The target was the plasmid replication protein RepL domain-containing protein from Clostridium perfringens.

Target sequence: MDKNIKLSREELHVINRNIKSVQMKFRAISVFEFIKCEIIKNNGILKMTIKDINDLYKDKYYKFSYSVMRRIIDELIKLNLIKVIICENKRAFCLGKYN

Starting nanobody, numbered sequentially along the chain: QVQLVESGGGLVQAGGSLRLSCAASGRNISTFIMGWYRQAPGKQRELVAAIIFDIVTKYGDFVKGRFTISRGNAKNTVYLQMNSLSVEDTAVYYCAAAEDFSVWRIFKGPEAYDYWGQGTQVTVSS

Co-folded model of the target and the binder:
């Protein structure tokens, strides 16, 4: 039987300890789950801009403004849950050190 | 297949406390999102509390720090400690479980949960 909690206990602890705003905490968990899933689907490297991520996220889950999504992603980067890399002269995302 | 059975409901005076239990059987629920919902007559079913693992909890706004969701040591039982009860807390309380994880399910409301108990009545007298 497949269990689909895609965040590890450690990743949840990192978010829970470091993001105190209840709203931002749950936004971070939800968006990180989505991005992690997309990174894994794409063999570890997600070649999307923040706008592309937001467009895909809002089609599937919830409509955030670009600025809100950018703030959420900046928090995930700050916490080392995701990293920005350069792939083929363009921004891409990969999983951080908690994986 | 998961069966959820609530217990611990009953009649209590305002200001009092109750501890609800939800026992799961059929499968291990330690990795499920677990929640308590309540429904008063004429109202829609509303979130009381949800828990992911034993780490992240979310409460309905009306809880105001009075209730606590937790898991048992074996993680196949979920509890709701309810303190400082008032007449407005009178409702049927339901245990719910979601197997196919997405944290977003907590935001989607009761339709996002896969399994439900039959409910336990909590009645708060003034």
């Amino acid at each position: 039987m497949d269990k689909n909690i895609k965040l590890s206990r450690e990743e949840l602890h990192v978010i829970n300890r470091n993001i105190k705003s209840v709203q931002m905490k749950f936004r971070a968990i939800s968006v990180f789950e989505f991005i992690k899933c997309e990174i894994i689907k794409n063999n570890g490297i997600l070649k999307m801009t923040i706008k592309d991520i937001n467009d895909l996220y809002k089609d599937k889950y919830y409509k955030f403004s670009y600025s809100v999504m950018r703030r959420i992603i900046d928090e995930l980067i700050k916490l080392n849950l995701i990293k920005v890399i350069i792939c083929e002269n363009k921004r891409a995302f990969c999983l951080g050190k908690y994986n | 297949q998961v069966q959820l059975v609530e217990s611990g409901g009953g009649l209590v005076q305002a200001g009092g406390s109750l501890r609800l239990s939800c026992a799961a059987s059929g499968r291990n629920i330690s990795t499920f999102i677990m929640g308590w919902y309540r429904q008063a007559p004429g109202k829609q079913r509303e979130l009381v509390a949800a828990i992911i693992f034993d780490i992240v909890t979310k409460y309905g706004d009306f809880v105001k720090g009075r209730f606590t969701i937790s898991r048992g040591n074996a993680k196949n039982t979920v509890y709701l400690q309810m303190n400082s009860l008032s007449v407005e807390d009178t409702a049927v309380y339901y245990c719910a479980a979601a197997e196919d994880f997405s944290v977003w399910r907590i935001f989607k409301g009761p339709e996002a949960y896969d399994y439900w108990g039959q409910g336990t009545q909590v009645t708060v007298s003034s």

All structures and changes in binding described here were predicted by computation, and none was observed experimentally.

## Candidate 1: positions 58 and 101

Replacing the binder's Lys58 with Trp and Phe101 with Gln raised predicted affinity sharply, and this candidate became the template for further replacements. In CDR2, Trp58 lay against target Phe26 as the lysine had, perhaps offering a better aromatic partner. In CDR3, Gln101 gave up the phenylalanine's contacts with target Lys6, Leu7 and Glu33 and only grazed Asn4, while binder Val103 gained packing against Glu33. Neither replacement could be credited alone.

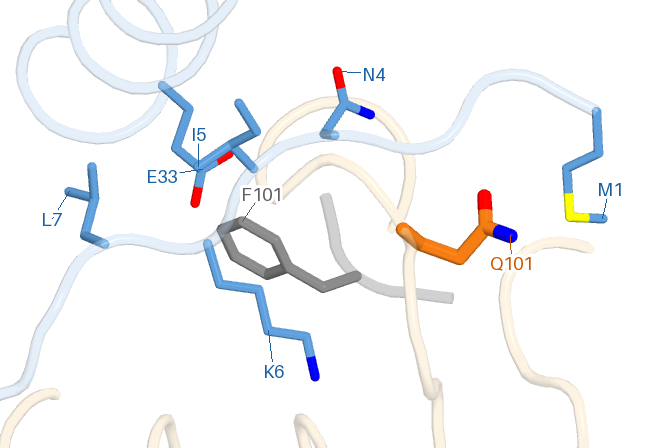
Phe101 to Gln near target Asn4, Lys6 and Glu33, with the old side chain gray, the new one orange and target residues blue. Throughout, dashed lines are the polar contacts of just the one model drawn; the discussion ignores those that don't recur across predictions.

## Candidate 2: positions 101 and 104

With Gln101 to Leu and Trp104 to Tyr, the modelled interface improved, and both were carried forward. Leu101 rested against target Ile29 and Glu33 and made backbone hydrogen bonds to Ser30 and Glu33. Where the tryptophan had leaned on target Tyr61, Tyr104 nestled among Phe26, Arg27, Ser30, Tyr62 and Phe64. Its ring seemed to fit a recess that tryptophan had not occupied.

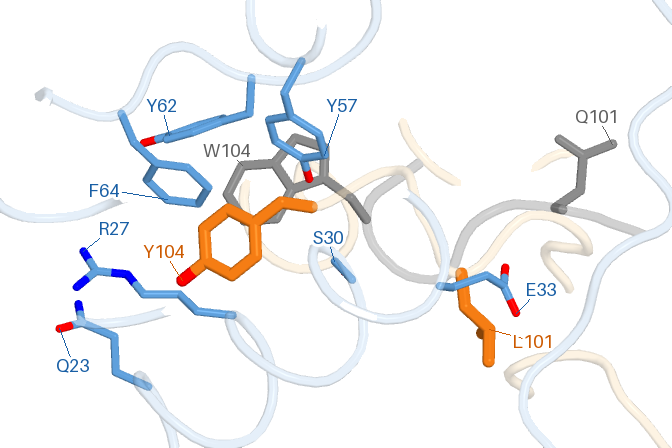
Trp104 to Tyr and Gln101 to Leu, with target Arg27, Ser30, Glu33 and Tyr62.

## Candidate 3: positions 104 and 107

Tyr104 to Asp with Phe107 to Ile was far inferior by the score. The binder could not be placed reliably. Since Phe107 had no consistent target contact in the template, the likelier cause was putting a short, charged side chain in Tyr104's largely aromatic surroundings.

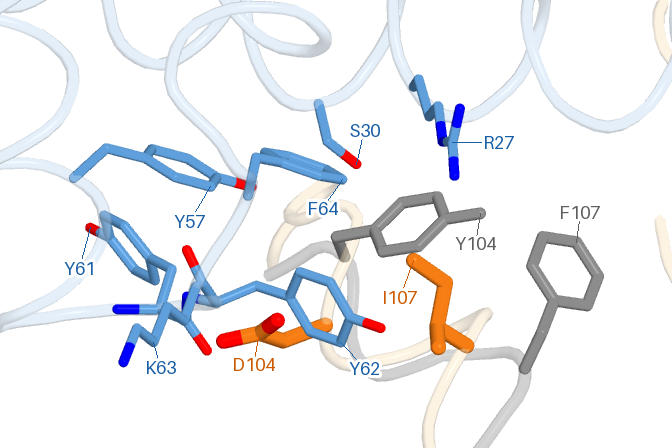
Tyr104 to Asp and Phe107 to Ile, overlaid on the template's pose near target Arg27 and Tyr62.

## Candidate 4: positions 53 and 55

After Phe53 to Ser and Ile55 to Gln, predicted affinity fell steeply. Both original residues had covered target Arg9 and Leu12, with Ile55 also reaching His13 and Asn16. No dependable binding arrangement emerged, possibly because two polar side chains could not supply the same nonpolar cover.

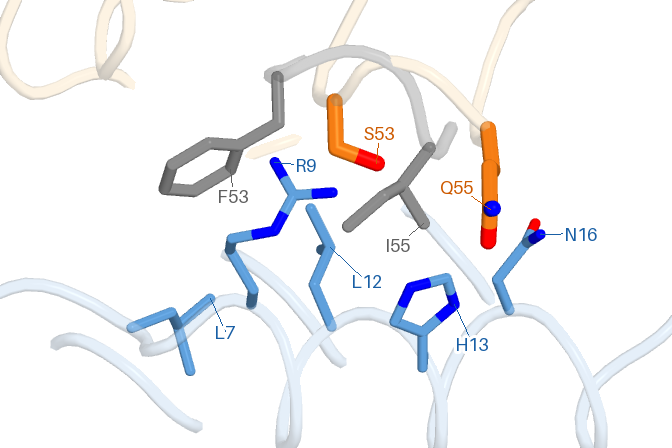
Ile55 to Gln and Phe53 to Ser, superimposed on the template's pose beside target Arg9 and Leu12.

## Candidate 5: positions 104 and 108

Tyr104 to Gln and Lys108 to Met made the modelled interface deteriorate markedly. Of the tyrosine's target partners, glutamine kept only Ser30, and Met108 lost the lysine's contact with target Tyr62. A flexible amide appeared to be a poor substitute for the ring, although either loss could have mattered.

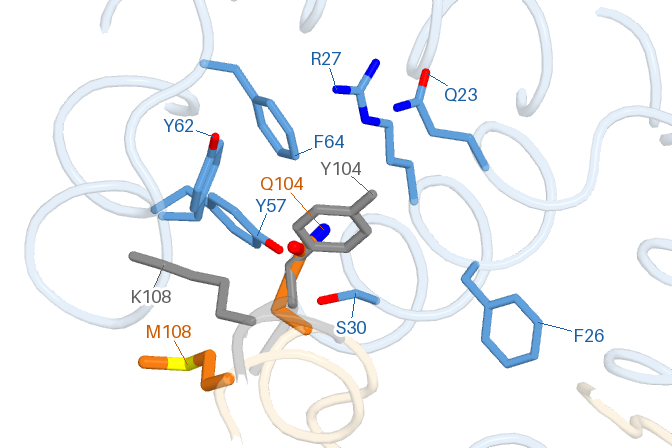
Tyr104 to Gln and Lys108 to Met, with target Phe26, Ser30 and Tyr62.

## Candidate 6: positions 101 and 104

Pairing Leu101 to Tyr with Tyr104 to Val greatly lowered predicted affinity. The binder shifted, and Tyr101 met target Lys6 instead of Ile29 and Glu33, losing the leucine's backbone hydrogen bonds. Val104 merely brushed target Ser30, Tyr57 and Tyr61, suggesting that a small nonpolar group could not fill the tyrosine's place.

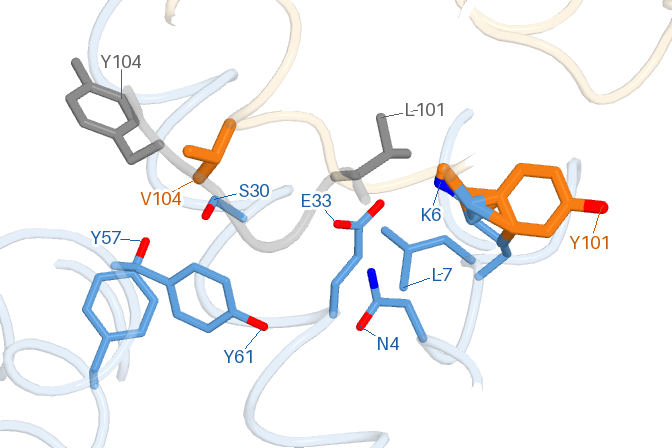
Tyr104 to Val and Leu101 to Tyr, with target Lys6, Ser30 and Tyr61.

## Candidate 7: positions 33, 53, 55 and 101

The binder carrying Ile33 to Leu, Phe53 to Tyr, Ile55 to Thr and Leu101 to Gly scored far below the template. Tyr53 added hydrogen bonds to target Glu33 and the Leu7 backbone, but Leu33 lost a faint contact with target Phe26. Thr55 only skimmed target Asn16, Gly101 scarcely reached target Lys6 and Glu33, and binder Asp54 lost its salt bridge to Arg9. These losses probably outweighed the new bonds.

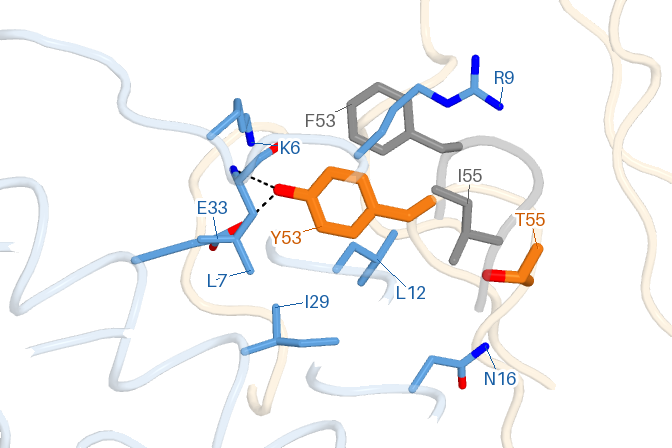
Phe53 to Tyr and Ile55 to Thr, with target Leu7, Leu12, Asn16 and Glu33.

## Candidate 8: positions 101 and 104

Leu101 to Phe and Tyr104 to Arg brought a large fall in predicted affinity. In the shifted complex, Phe101 lay on target Lys6 and Leu7, and Arg104 on target Tyr61. Both had left their template sites, much as in candidate 6, hinting that leucine and tyrosine helped hold CDR3 in position.

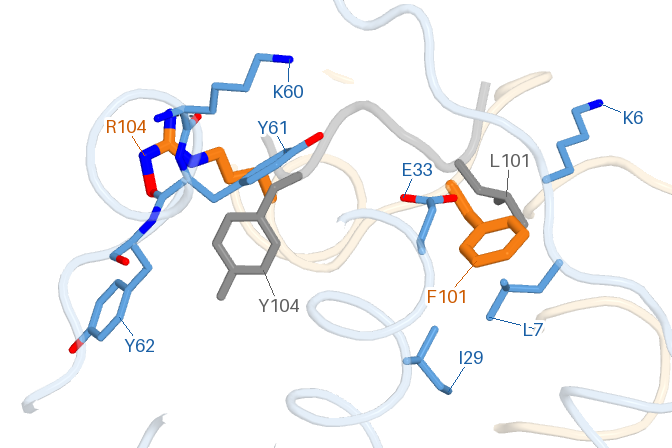
Tyr104 to Arg and Leu101 to Phe near target Lys6 and Tyr61, with the old binder laid onto the new pose.

## Candidate 9: positions 102 and 104

Under Ser102 to Tyr and Tyr104 to His, the modelled interface deteriorated severely. Ser102 had formed hydrogen bonds with target Lys3, Glu33, Phe34 and Tyr57, largely involving backbone atoms. The binder moved, leaving both new rings against target Tyr61 alone. Tyrosine may have been too bulky for the serine's niche, and histidine did not reproduce Tyr104's contacts despite being aromatic.

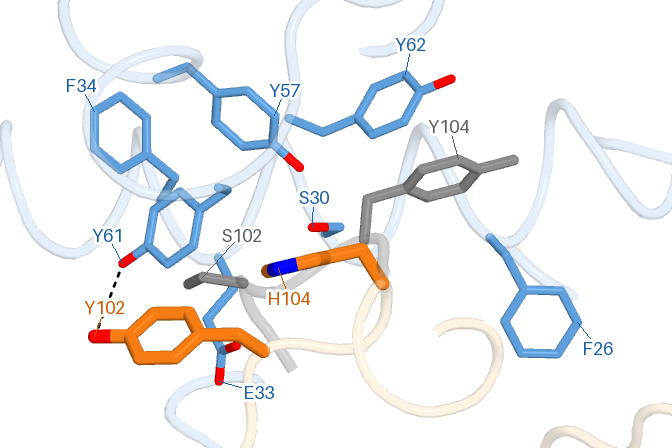
Ser102 to Tyr and Tyr104 to His, with target Phe34, Tyr57 and Tyr61.

## Candidate 10: positions 58, 101, 104 and 113

Trp58 to Lys, Leu101 to Phe and Tyr104 to Trp restored the starting residues and, together with Tyr113 to Phe, proved much inferior by the score. Lys58 kept target Phe26 but lost Val22, Phe101 lacked the leucine's backbone hydrogen bonds, and Trp104 returned to target Tyr61. Position 113 made no lasting contact either way, so undoing the earlier gains was the probable cause.

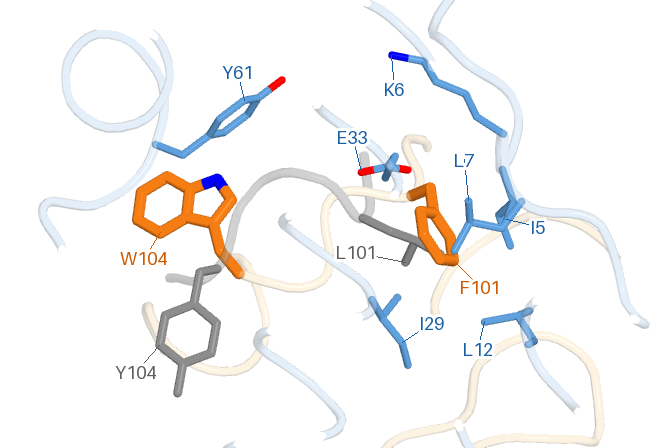
Tyr104 to Trp and Leu101 to Phe, with target Leu7, Glu33 and Tyr61.

## Candidate 11: positions 31, 56, 102 and 104

Together, Thr31 to Tyr, Val56 to Trp, Ser102 to Thr and Tyr104 to Trp sent predicted affinity far lower. No trustworthy placement was found, so the new contacts were unknown. Every replacement added bulk, and all but Thr31 had already sat close against the target, making crowding plausible.

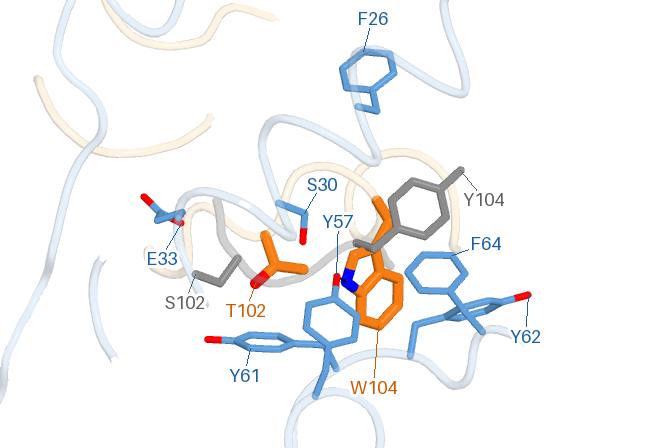
Tyr104 to Trp and Ser102 to Thr, with target Ser30, Tyr57 and Tyr61.

## Candidate 12: positions 56 and 105

Val56 to Leu and Arg105 to His left the modelled interface much worse. Leu56 kept target Phe26 and Ile29 but exchanged Asn16 for Lys25, while His105 gained a hydrogen bond to target Asn4. The binder shifted and its Ile52 came away from target Leu12 and Ile29, perhaps because the longer leucine displaced CDR2.

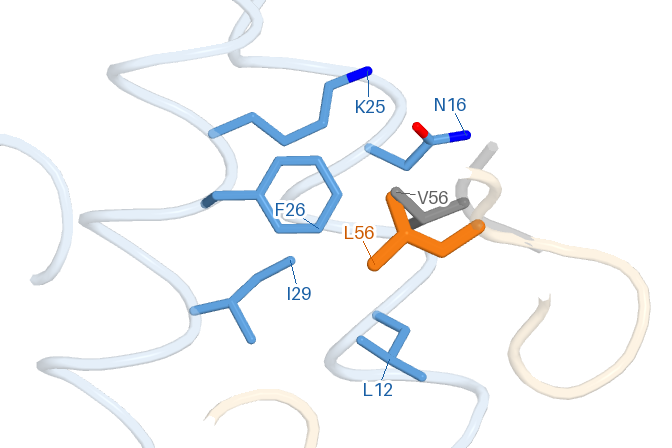
Val56 to Leu, with target Asn16, Lys25, Phe26 and Ile29.

## Candidate 13: positions 31, 53, 58 and 103

With Thr31 to Asn, Phe53 to Glu, Trp58 to Tyr and Val103 to Ala, predicted affinity rose, and this design succeeded candidate 2 as the template. Glu53 retained the contact with target Leu12 and formed a salt bridge with Arg9, against which phenylalanine had only packed. Asn31 engaged target Lys6 more fully, Tyr58 kept target Phe26 but not Val22, and Ala103 stayed on target Tyr61. The new charge pair was a plausible contributor, though it was never tested alone.

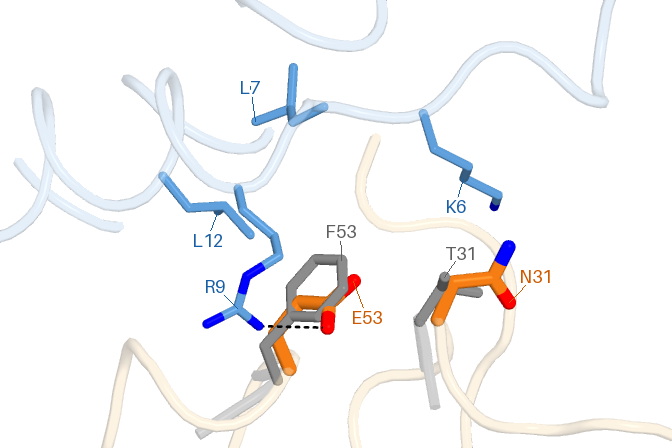
Phe53 to Glu and Thr31 to Asn, with target Lys6, Arg9 and Leu12.

## Candidate 14: positions 54 and 105

Asp54 to Asn with Arg105 to Pro was about level by the score, and neither was kept. Asn54 replaced a salt bridge to target Arg9 with a hydrogen bond. Pro105 lost the arginine's hold on target Tyr61 and Tyr62. Binder Tyr104 traded its hydrogen bond to target Tyr57 for bonds to Arg27 and Ser30, which may have compensated.

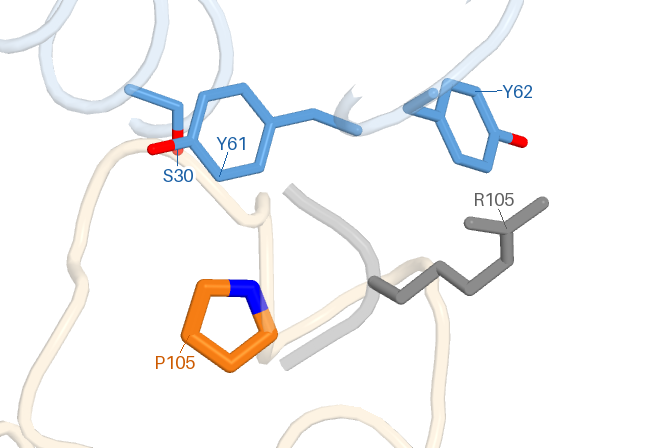
Arg105 to Pro, with target Ser30, Tyr61 and Tyr62.

## Candidate 15: positions 55 and 108

Following Ile55 to Asp and Lys108 to Val, predicted affinity dropped heavily. The binder's placement became uncertain. Lys108 had hardly met target Tyr62, so suspicion fell on the loss of Ile55's packing against target Arg9, Leu12 and His13. A nearby arginine apparently did not make this nonpolar site suitable for an acid.

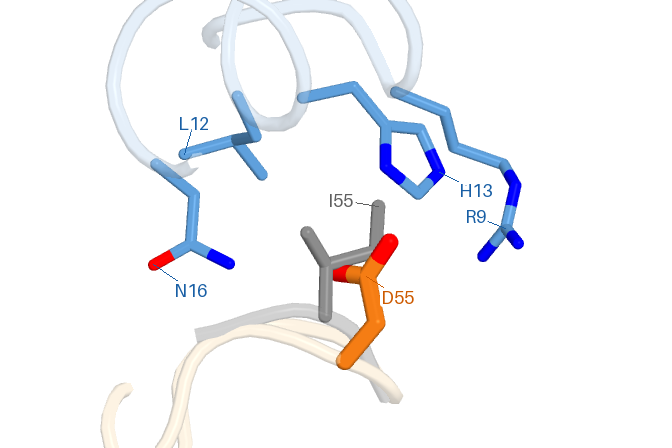
Ile55 to Asp, overlaid on the template's pose beside target Arg9, Leu12 and His13.

## Candidate 16: positions 55 and 58

Ile55 to Leu and Tyr58 to Phe caused a large deterioration in the modelled interface. Leu55 kept target Arg9 but lost Leu12, His13 and the backbone hydrogen bond to Asn16. Phe58 still met target Phe26 and added Lys25, while binder Asp100 lost a salt bridge to target Lys3. Isoleucine's branching may therefore have mattered, although a role for the Tyr58 hydroxyl was not excluded.

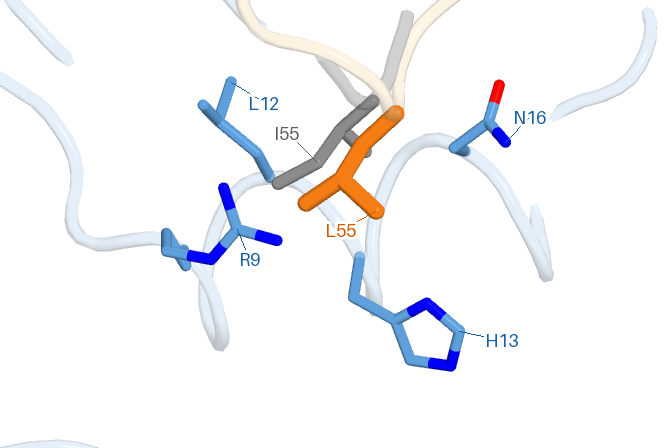
Ile55 to Leu, with target Arg9, Leu12, His13 and Asn16.

## The final design and what the predictions favored

Candidate 13 was the best overall, far superior to the start by the score. It carried Thr31 to Asn, Phe53 to Glu, Lys58 to Tyr, Phe101 to Leu, Val103 to Ala and Trp104 to Tyr, and its interface was predicted with confidence.

Final sequence: QVQLVESGGGLVQAGGSLRLSCAASGRNISNFIMGWYRQAPGKQRELVAAIIEDIVTYYGDFVKGRFTISRGNAKNTVYLQMNSLSVEDTAVYYCAAAEDLSAYRIFKGPEAYDYWGQGTQVTVSS

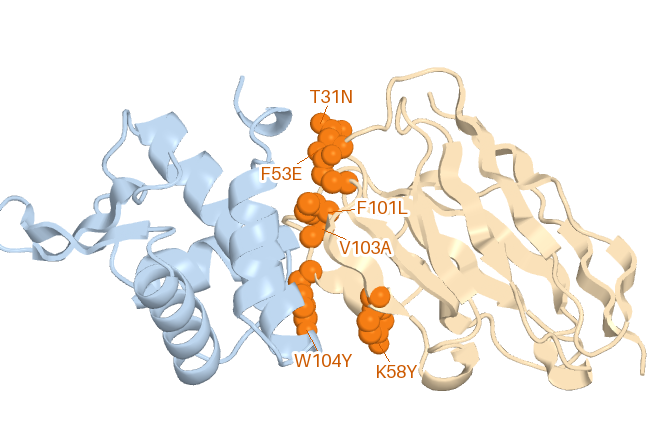
The whole final complex, with the target pale blue, the binder pale orange and side chains differing from the start as orange spheres.

Because replacements always came in groups, the preferences at single positions remained inferences. In CDR3, the predictions favored leucine at 101 against target Ile29 and Glu33, a small, hydrogen-bonding serine at 102 beside target Phe34 and Tyr57, and tyrosine at 104 among target Phe26, Arg27, Ser30, Tyr62 and Phe64. In CDR2, they favored isoleucine at 55 over target Leu12 and His13, a compact valine at 56, and tyrosine or tryptophan at 58 against target Phe26. Acidic residues at 53 and 54 complemented target Arg9, although asparagine seemed tolerable at 54.

The predictions argued against replacing Tyr104, even with another ring, against aromatics or glycine at 101, and against added bulk at 56 or 102. They also disfavored exchanging Ile55 for a polar or charged residue, or even for its isomer leucine.